A cysteine sat in a proline-rich loop at one end of today's binding site, on the bacterial chemotaxis protein CheW. Against this target stood a helical minibinder of 72 residues. Every structure and outcome I will describe came from a predictive model, and none was measured.

Here is the target: MSDDADRKRILRARAAILAQEPEESGAGEEQIEIVEFLLSDEHYAFESTYVGEVYPLKDLTPLPCTPPFVLGVINMRGKILSVIDLRRFFDLPVKGLSDLNKVIVLHDDAMEFGILADAILAARCIPRAGLLTSLPTLTEIRAEYLLGVTQERLVVLDGDKILSDRSIVVHEEA

And here is the starting binder: QEFYFDKKQNAKIRQIAYIMYYNFVKKNGKPSSKKEFEKFLKEAKKAFKKLGFEKNFEKLKEYLEEEYEKNQ

Here is the predicted structure of the unmutated complex.
Amino acid sequence: MSDDADRKRILRARAAILAQEPEESGAGEEQIEIVEFLLSDEHYAFESTYVGEVYPLKDLTPLPCTPPFVLGVINMRGKILSVIDLRRFFDLPVKGLSDLNKVIVLHDDAMEFGILADAILAARCIPRAGLLTSLPTLTEIRAEYLLGVTQERLVVLDGDKILSDRSIVVHEEA
Amino acid sequence: QEFYFDKKQNAKIRQIAYIMYYNFVKKNGKPSSKKEFEKFLKEAKKAFKKLGFEKNFEKLKEYLEEEYEKNQ
Repeated sequence: MSDDADRKRILRARAAILAQEPEESGAGEEQIEIVEFLLSDEHYAFESTYVGEVYPLKDLTPLPCTPPFVLGVINMRGKILSVIDLRRFFDLPVKGLSDLNKVIVLHDDAMEFGILADAILAARCIPRAGLLTSLPTLTEIRAEYLLGVTQERLVVLDGDKILSDRSIVVHEEA
Repeated sequence: QEFYFDKKQNAKIRQIAYIMYYNFVKKNGKPSSKKEFEKFLKEAKKAFKKLGFEKNFEKLKEYLEEEYEKNQ
């Protein structure tokens, strides 16, 4: 009988489940916290440290003479916020906007702007070792914008690189 | 909560001005006349007014004029 082989398989599955839930960085496995979102039917994420809040896409007002990846601006409780369309920035397939679209507020100490999302999927931790730069990207996103890709095909974008991109942000005092 | 103090507000307006001006120049060349530049400012003012940022438009205008004059 193969009952012993089944038991070993079950024990391995339990160990894998337990290993995927550590919240303690000192437990021997480094975790990063991400906000996962849907864009063009694919799964993307930013590290949570760069995510301020999620806001509905309401009253988007186009600005004259902006590049296609700048959808416009919104008024977020008295704060001006430009909304960036990563689909156009990365030359991905584009679908129309709806009232269901969300804006991810991406921020650091110096800057903030909105990132268009089709839906917010999860805020969760993933192991940093699961972020691989050796996997080929299927979305043809330039490596400078990637933190890494998981084997489940989650594309984790580098929030720092997006927030400091020279086509978006003025760099003062040269 | 009608008025909001935001330390980044002018930095964001400067970013918007930069993107608008240099994309205009990329598409059209430098503004061919002050009238062409002023038409561009009017469109931007309408957008800011619609959003409730009419007072902030003065800062956008200042940054756009700065870029226009740097490139004379």

That cysteine was the target's C65, and the binder's N23, F24 and F40 gathered around it. Along the first helix, binder K12 paired with target E112, while binder Q15 and Y18 reached target I168 and V170. Binder L51 and F53, in the second and third helices, covered the target strands carrying V73 to N75, K79 and I80.

A script chose the replacements, which were always in the binder. Each step was compared with the best design up to that point, which I'll call the parent sequence.

## Step 1: positions 50 and 53

With K50D and F53L, the binder was predicted to bind better. K50 had only grazed target T61, and the aspartate found no lasting partner. Leucine at 53 still covered target N75, G78 and I80, but no longer reached K79. These contacts offered no clear reason for the gain. Both replacements entered the parent sequence.

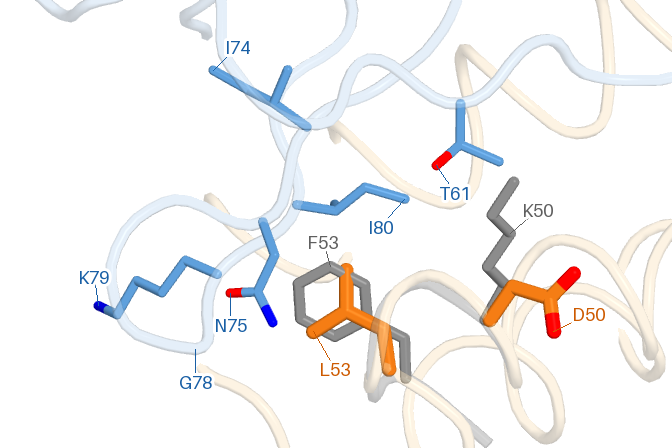
F53L and K50D near target T61, N75, K79 and I80, with old side chains in gray, new ones in orange and target residues in blue. Throughout, dashed lines are the polar contacts of just the one model drawn; only those that persist from model to model count as bonds in the text.

## Step 2: positions 13, 51 and 53

I13P, L51Q and L53I came next, and were predicted to bind far worse. The model could not place the binder reliably, so there were no new contacts to read. Proline lacks the backbone hydrogen a helix needs and may have disrupted the first helix, though both leucines facing the target's strands had changed too. The parent sequence stood.

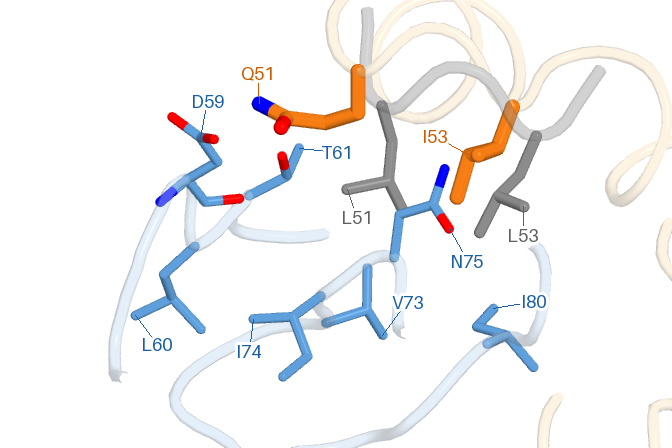
L51Q and L53I, laid onto the earlier pose, near target T61, V73, N75 and I80.

## Step 3: positions 8, 9 and 53

The combination of K8Y, Q9E and L53F was predicted to bind worse, and was dropped. Tyrosine kept the lysine's contacts with target D108 and A110 to E112, and phenylalanine regained target K79. Glutamate at 9, however, lost the glutamine's contact with K79, despite a complementary charge. That loss may have contributed.

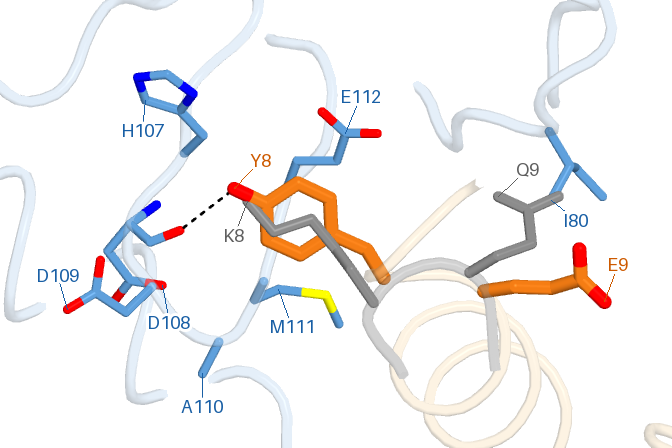
K8Y and Q9E beside target I80, D108, M111 and E112.

## Step 4: positions 12 and 53

K12T with L53F was also predicted to bind worse. K12 had formed a salt bridge with target E112 and a hydrogen bond to the backbone of target I80. Short, uncharged threonine merely leaned against I80, while F53 again reached target K79. I suspect the missing lysine, although it was not changed alone. Neither replacement was kept.

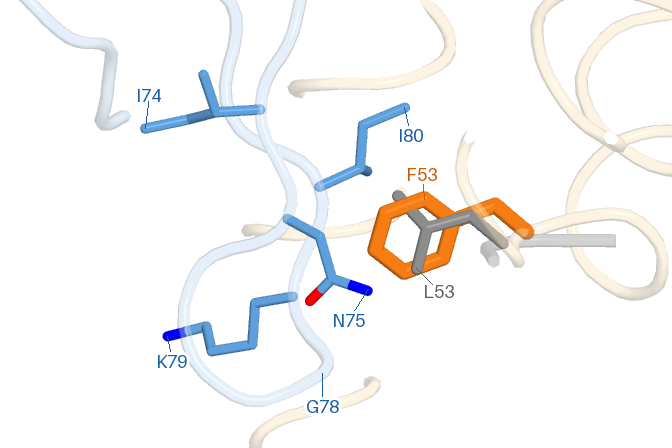
L53F beside target N75, G78, K79 and I80.

## Step 5: positions 18 and 24

Y18F and F24A gave a variant predicted to bind far worse, so the parent sequence stayed. Both positions in the first helix kept their partners, target V170 and C65 respectively, while binder K8 came away from target A110 to E112. Removing a hydroxyl and a ring may have changed how the helix sat, but the local contacts did not explain so large a drop.

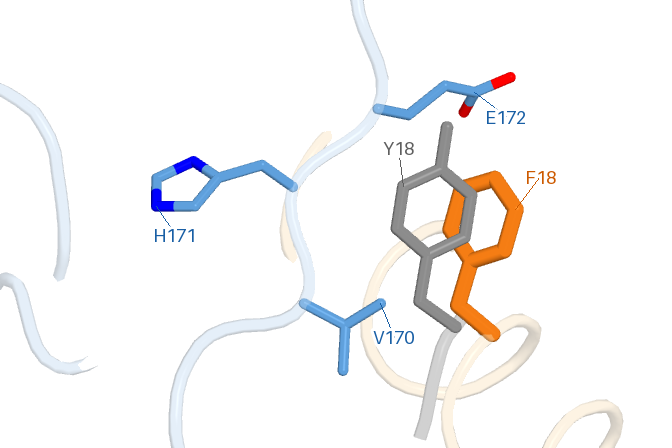
Y18F beside target V170, H171 and E172.

## Step 6: positions 18 and 20

For Y18R and M20L, the prediction was far worse binding, and both were discarded. No dependable pose emerged. Y18 had rested on target V170, and M20 on target L63 and P64. A charged arginine or a less flexible leucine might have suited those nonpolar surfaces poorly.

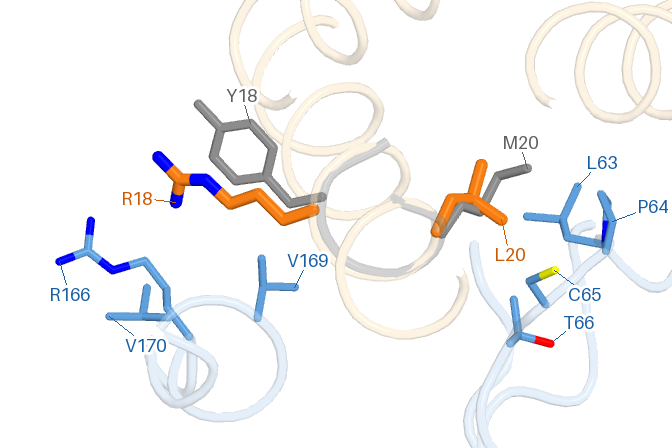
M20L and Y18R with target L63, P64, R166 and V170.

## Step 7: positions 16, 19 and 24

I16K, I19V and F24L together were predicted to bind far worse, and went no further. The binder's placement was again uncertain. In the parent sequence, I16 lay against target I80 and S82, I19 against target T66, P67, V70 and I168, and F24 against target C65. Adding a charge to this largely nonpolar face while trimming its side chains plausibly spoiled the fit.

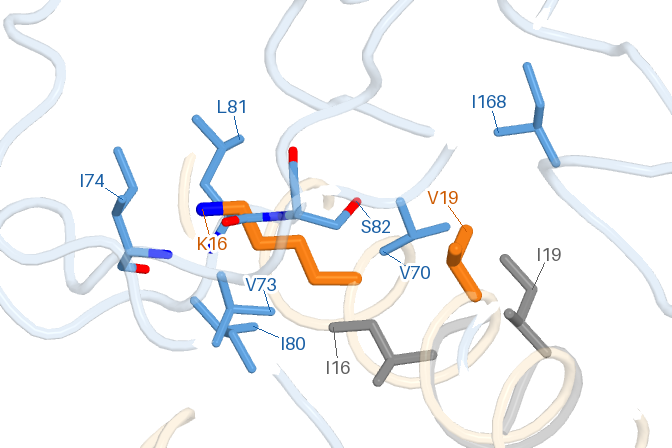
I19V and I16K, laid onto the earlier pose, near target V70, I80, S82 and I168.

## Step 8: positions 8 and 20

Pairing K8Y with M20Q produced a binder predicted to bind far worse, which was set aside. It had no trustworthy pose. Y8 had preserved the lysine's contacts in step 3, so suspicion fell on the polar glutamine, placed where methionine had met target L63 and P64.

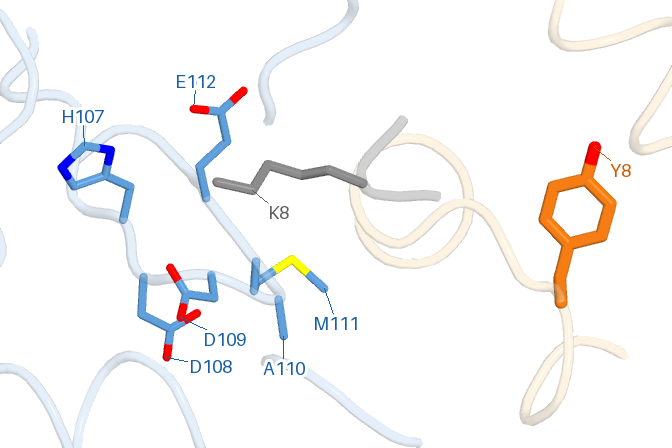
K8Y, laid onto the earlier pose, beside target D108, A110, M111 and E112.

## Step 9: positions 8, 19 and 40

The variant carrying K8L, I19L and F40I was predicted to bind better. L8 gave up the hydrogen bond to target D108's backbone but stayed against target M111 and E112. L19 kept target P67 and I168 while releasing T66 and V70, and I40 kept target C65 while releasing P64. Binder N23 regained a hydrogen bond to the C65 backbone. Leucine favors helices, which may have helped, but the contacts alone did not account for the gain. This became the parent sequence.

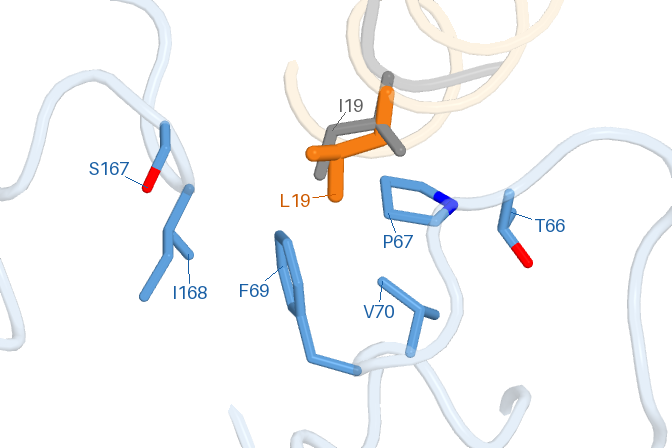
I19L among target T66, P67, V70 and I168.

## Step 10: positions 13, 23 and 43

With I13E, N23D and E43D, the binder was predicted to bind far worse. Position 13 still only brushed target I80, and position 43 still met target P64. D23 retained a hydrogen bond to target T66's backbone but lost the one to C65. Aspartate's side chain cannot donate hydrogen bonds as asparagine's can, and the added negative charge may have been unwelcome. None was retained.

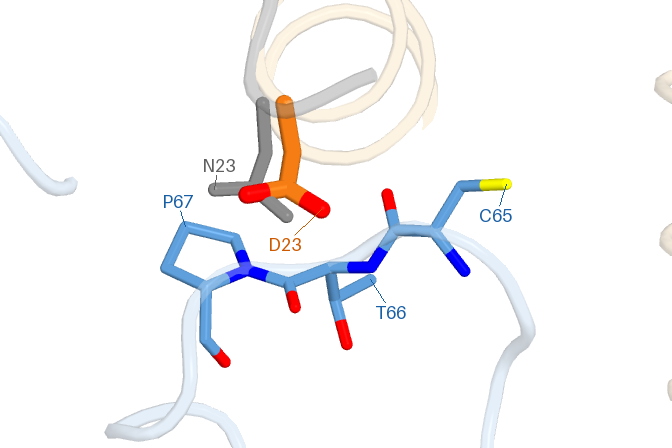
N23D against target C65, T66 and P67.

## Step 11: positions 40 and 43

I40T and E43R left predicted binding about the same. Position 40 shifted from target C65 to P64, and arginine lay against P64 just as glutamate had. This part of the second helix seemed tolerant, even of a reversed charge. The parent sequence was unchanged.

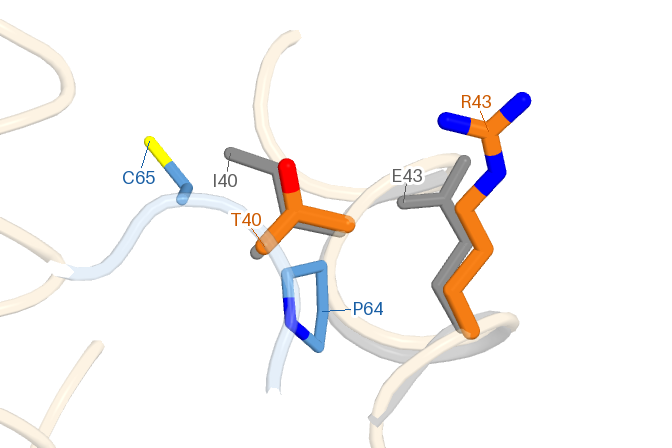
I40T and E43R beside target P64 and C65.

## Step 12: positions 23 and 53

Far worse binding was predicted for N23L with L53A, and the pair was rejected. The pose moved, and neither new residue held a stable contact. Leucine could not reproduce the asparagine's hydrogen bonds to the target's cysteine loop, and alanine was probably too small to cover target N75, G78 and I80. Binder K12 also lost its bond to the I80 backbone.

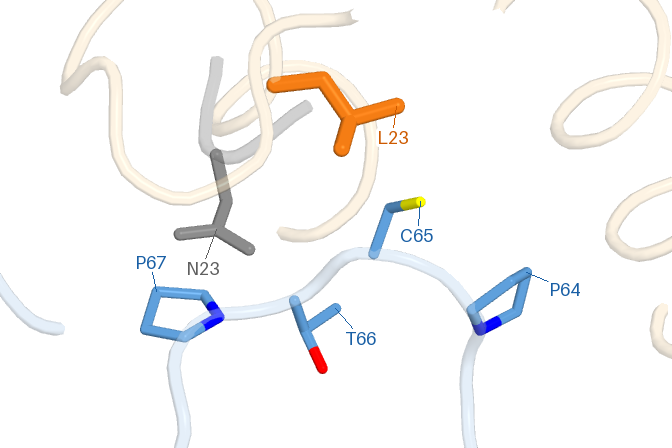
N23L with target P64, C65, T66 and P67.

## Step 13: positions 15, 19 and 24

Q15V, L19W and F24L yielded a design predicted to bind far worse, leaving the parent sequence in place. The model settled on no convincing complex. Valine could not supply Q15's hydrogen bonds to target S82 and the I168 backbone, and tryptophan may have been too bulky between target P67 and I168. The smaller side chain facing target C65 could also have mattered.

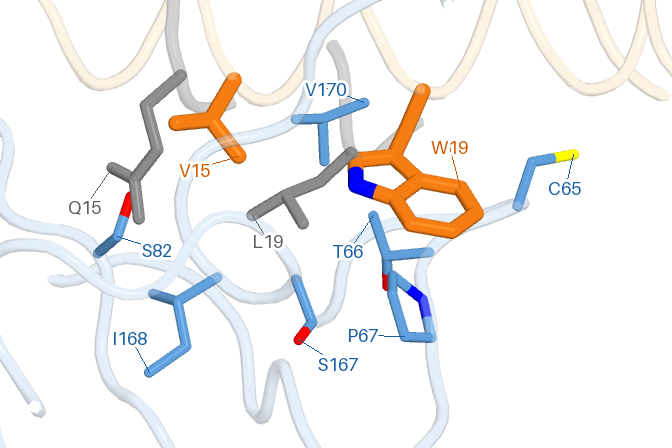
L19W and Q15V near target P67, S82, I168 and V170.

## Step 14: positions 6 and 53

When D6Q was combined with L53T, the result was predicted to bind far worse. D6 had scarcely reached target K79, so little direct contact was lost there. Threonine at 53 lost hold of target N75, G78 and I80, as alanine had, suggesting that this patch needed a larger nonpolar side chain. Both were left behind.

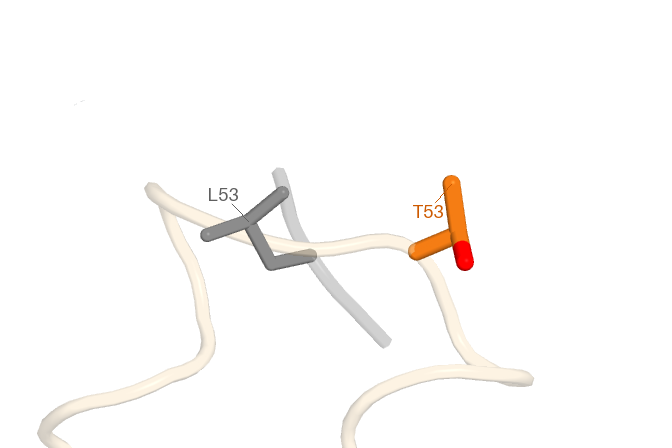
L53T, with the old binder laid onto the new pose and no target residue near enough to be drawn.

## Step 15: positions 12, 18 and 56

The K12Q, Y18K and N56A variant was predicted to bind far worse and was not kept. Q12 made hydrogen bonds to target I80 and S82, but the salt bridge to target E112 was gone. K18 left target V170, while position 56 remained marginal. The new hydrogen bonds apparently could not make up for the lost charge pair and aromatic contact.

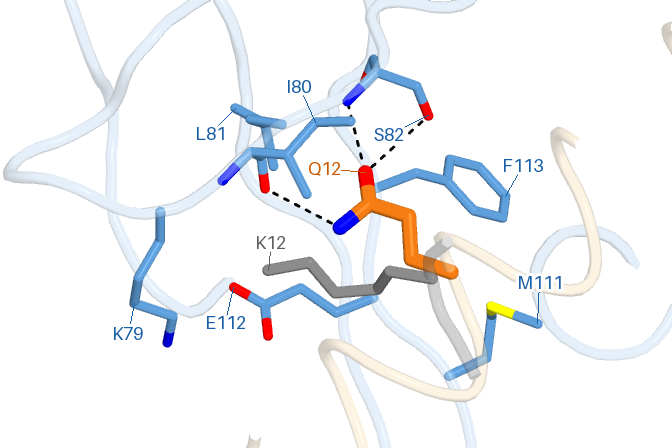
K12Q beside target I80, L81, S82 and E112.

## Step 16: positions 12, 15 and 48

K12Q, this time with Q15A and F48Y, was again predicted to bind far worse. The binder adopted a different pose, with Q12 only skimming target I80 and A15 lying on target V170, its former hydrogen bonds gone. Y48 left target L63 and I80 and bonded to the P64 backbone. Losing polar anchors while adding a hydroxyl at a nonpolar contact may have driven the move. The parent sequence remained.

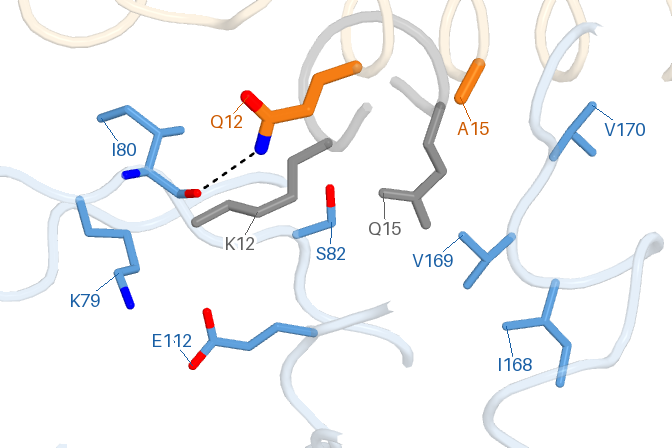
K12Q and Q15A with target I80, S82, E112, I168 and V170.

## Step 17: positions 51 and 53

L51Q with L53F was predicted to bind better. Glutamine preserved the leucine's contacts with target T61, V73 and I74, and added hydrogen bonds to T61 and the backbones of target D59, V73 and N75. An amide both donates and accepts, which likely suited this exposed backbone. F53 regained target K79, and binder Q9 bonded to the target's G78 backbone. Each replacement had appeared in poorer variants, so their companions evidently mattered. Both joined the parent sequence.

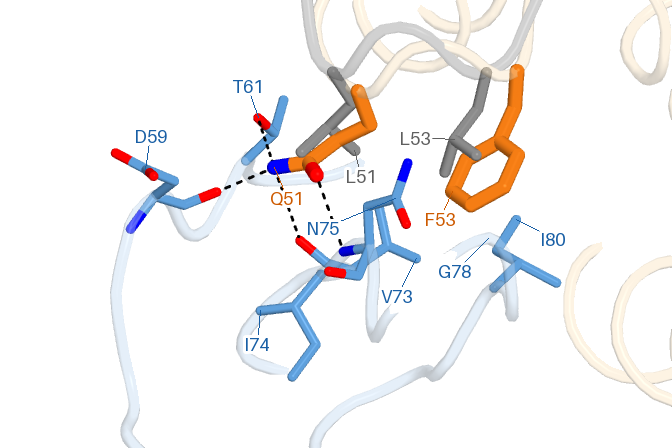
L51Q and L53F against target D59, T61, V73, N75 and I80.

## Step 18: positions 12 and 15

With K12Q and Q15L, predicted binding was far worse, and neither was adopted. The pose shifted. Q12 bonded to target S82 and the E112 backbone but formed no salt bridge. L15 had only glancing contacts, where glutamine had bonded to target S82 and I168. Once more, those polar links looked hard to substitute.

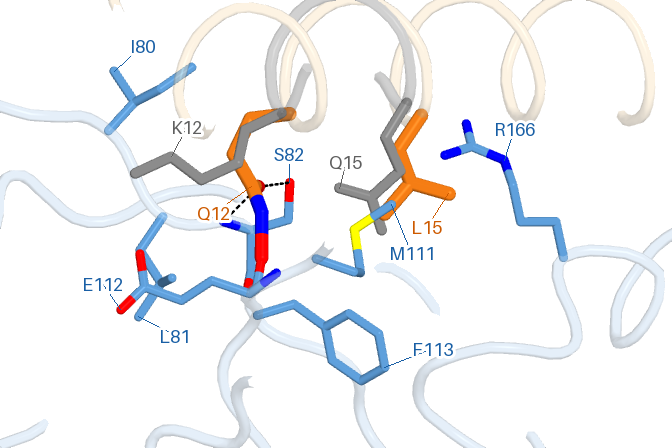
K12Q and Q15L near target I80, S82, M111 and E112.

## What this target asked of a binder

The best design came from step 17. It carried K8L, I19L, F40I, K50D and L51Q, with phenylalanine restored at 53, and was predicted to bind far better than the start, with a confidently modelled interface.

Its sequence was: QEFYFDKLQNAKIRQIAYLMYYNFVKKNGKPSSKKEFEKILKEAKKAFKDQGFEKNFEKLKEYLEEEYEKNQ

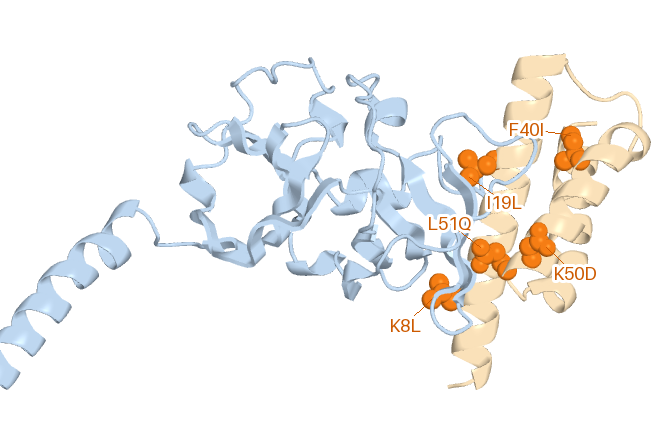
The final complex, with the target in pale blue, the binder in pale orange and side chains that differ from the start as orange spheres.

Most replacements came in groups, so take these as tendencies. The predictions favored polar side chains where the target offered a charge or exposed backbone: binder K12 for target E112 and I80, Q15 for target S82 and I168, N23 for the cysteine loop, and Q51 for target T61 and the nearby strand.

Around those, they favored nonpolar cover from binder I16 and F48 on target L63 and I80, L19 on P67 and I168, Y18 on V170, F24 on C65, and phenylalanine or leucine at 53 over N75, G78 and I80. They also favored retaining binder M20, while positions 40 and 43 allowed some freedom.

The changes to avoid, going by the predictions, were removing the charge at binder position 12, making 15 or 23 nonpolar, shrinking 24, cutting 53 down to alanine or threonine, and putting proline or a charge into the first helix's nonpolar face.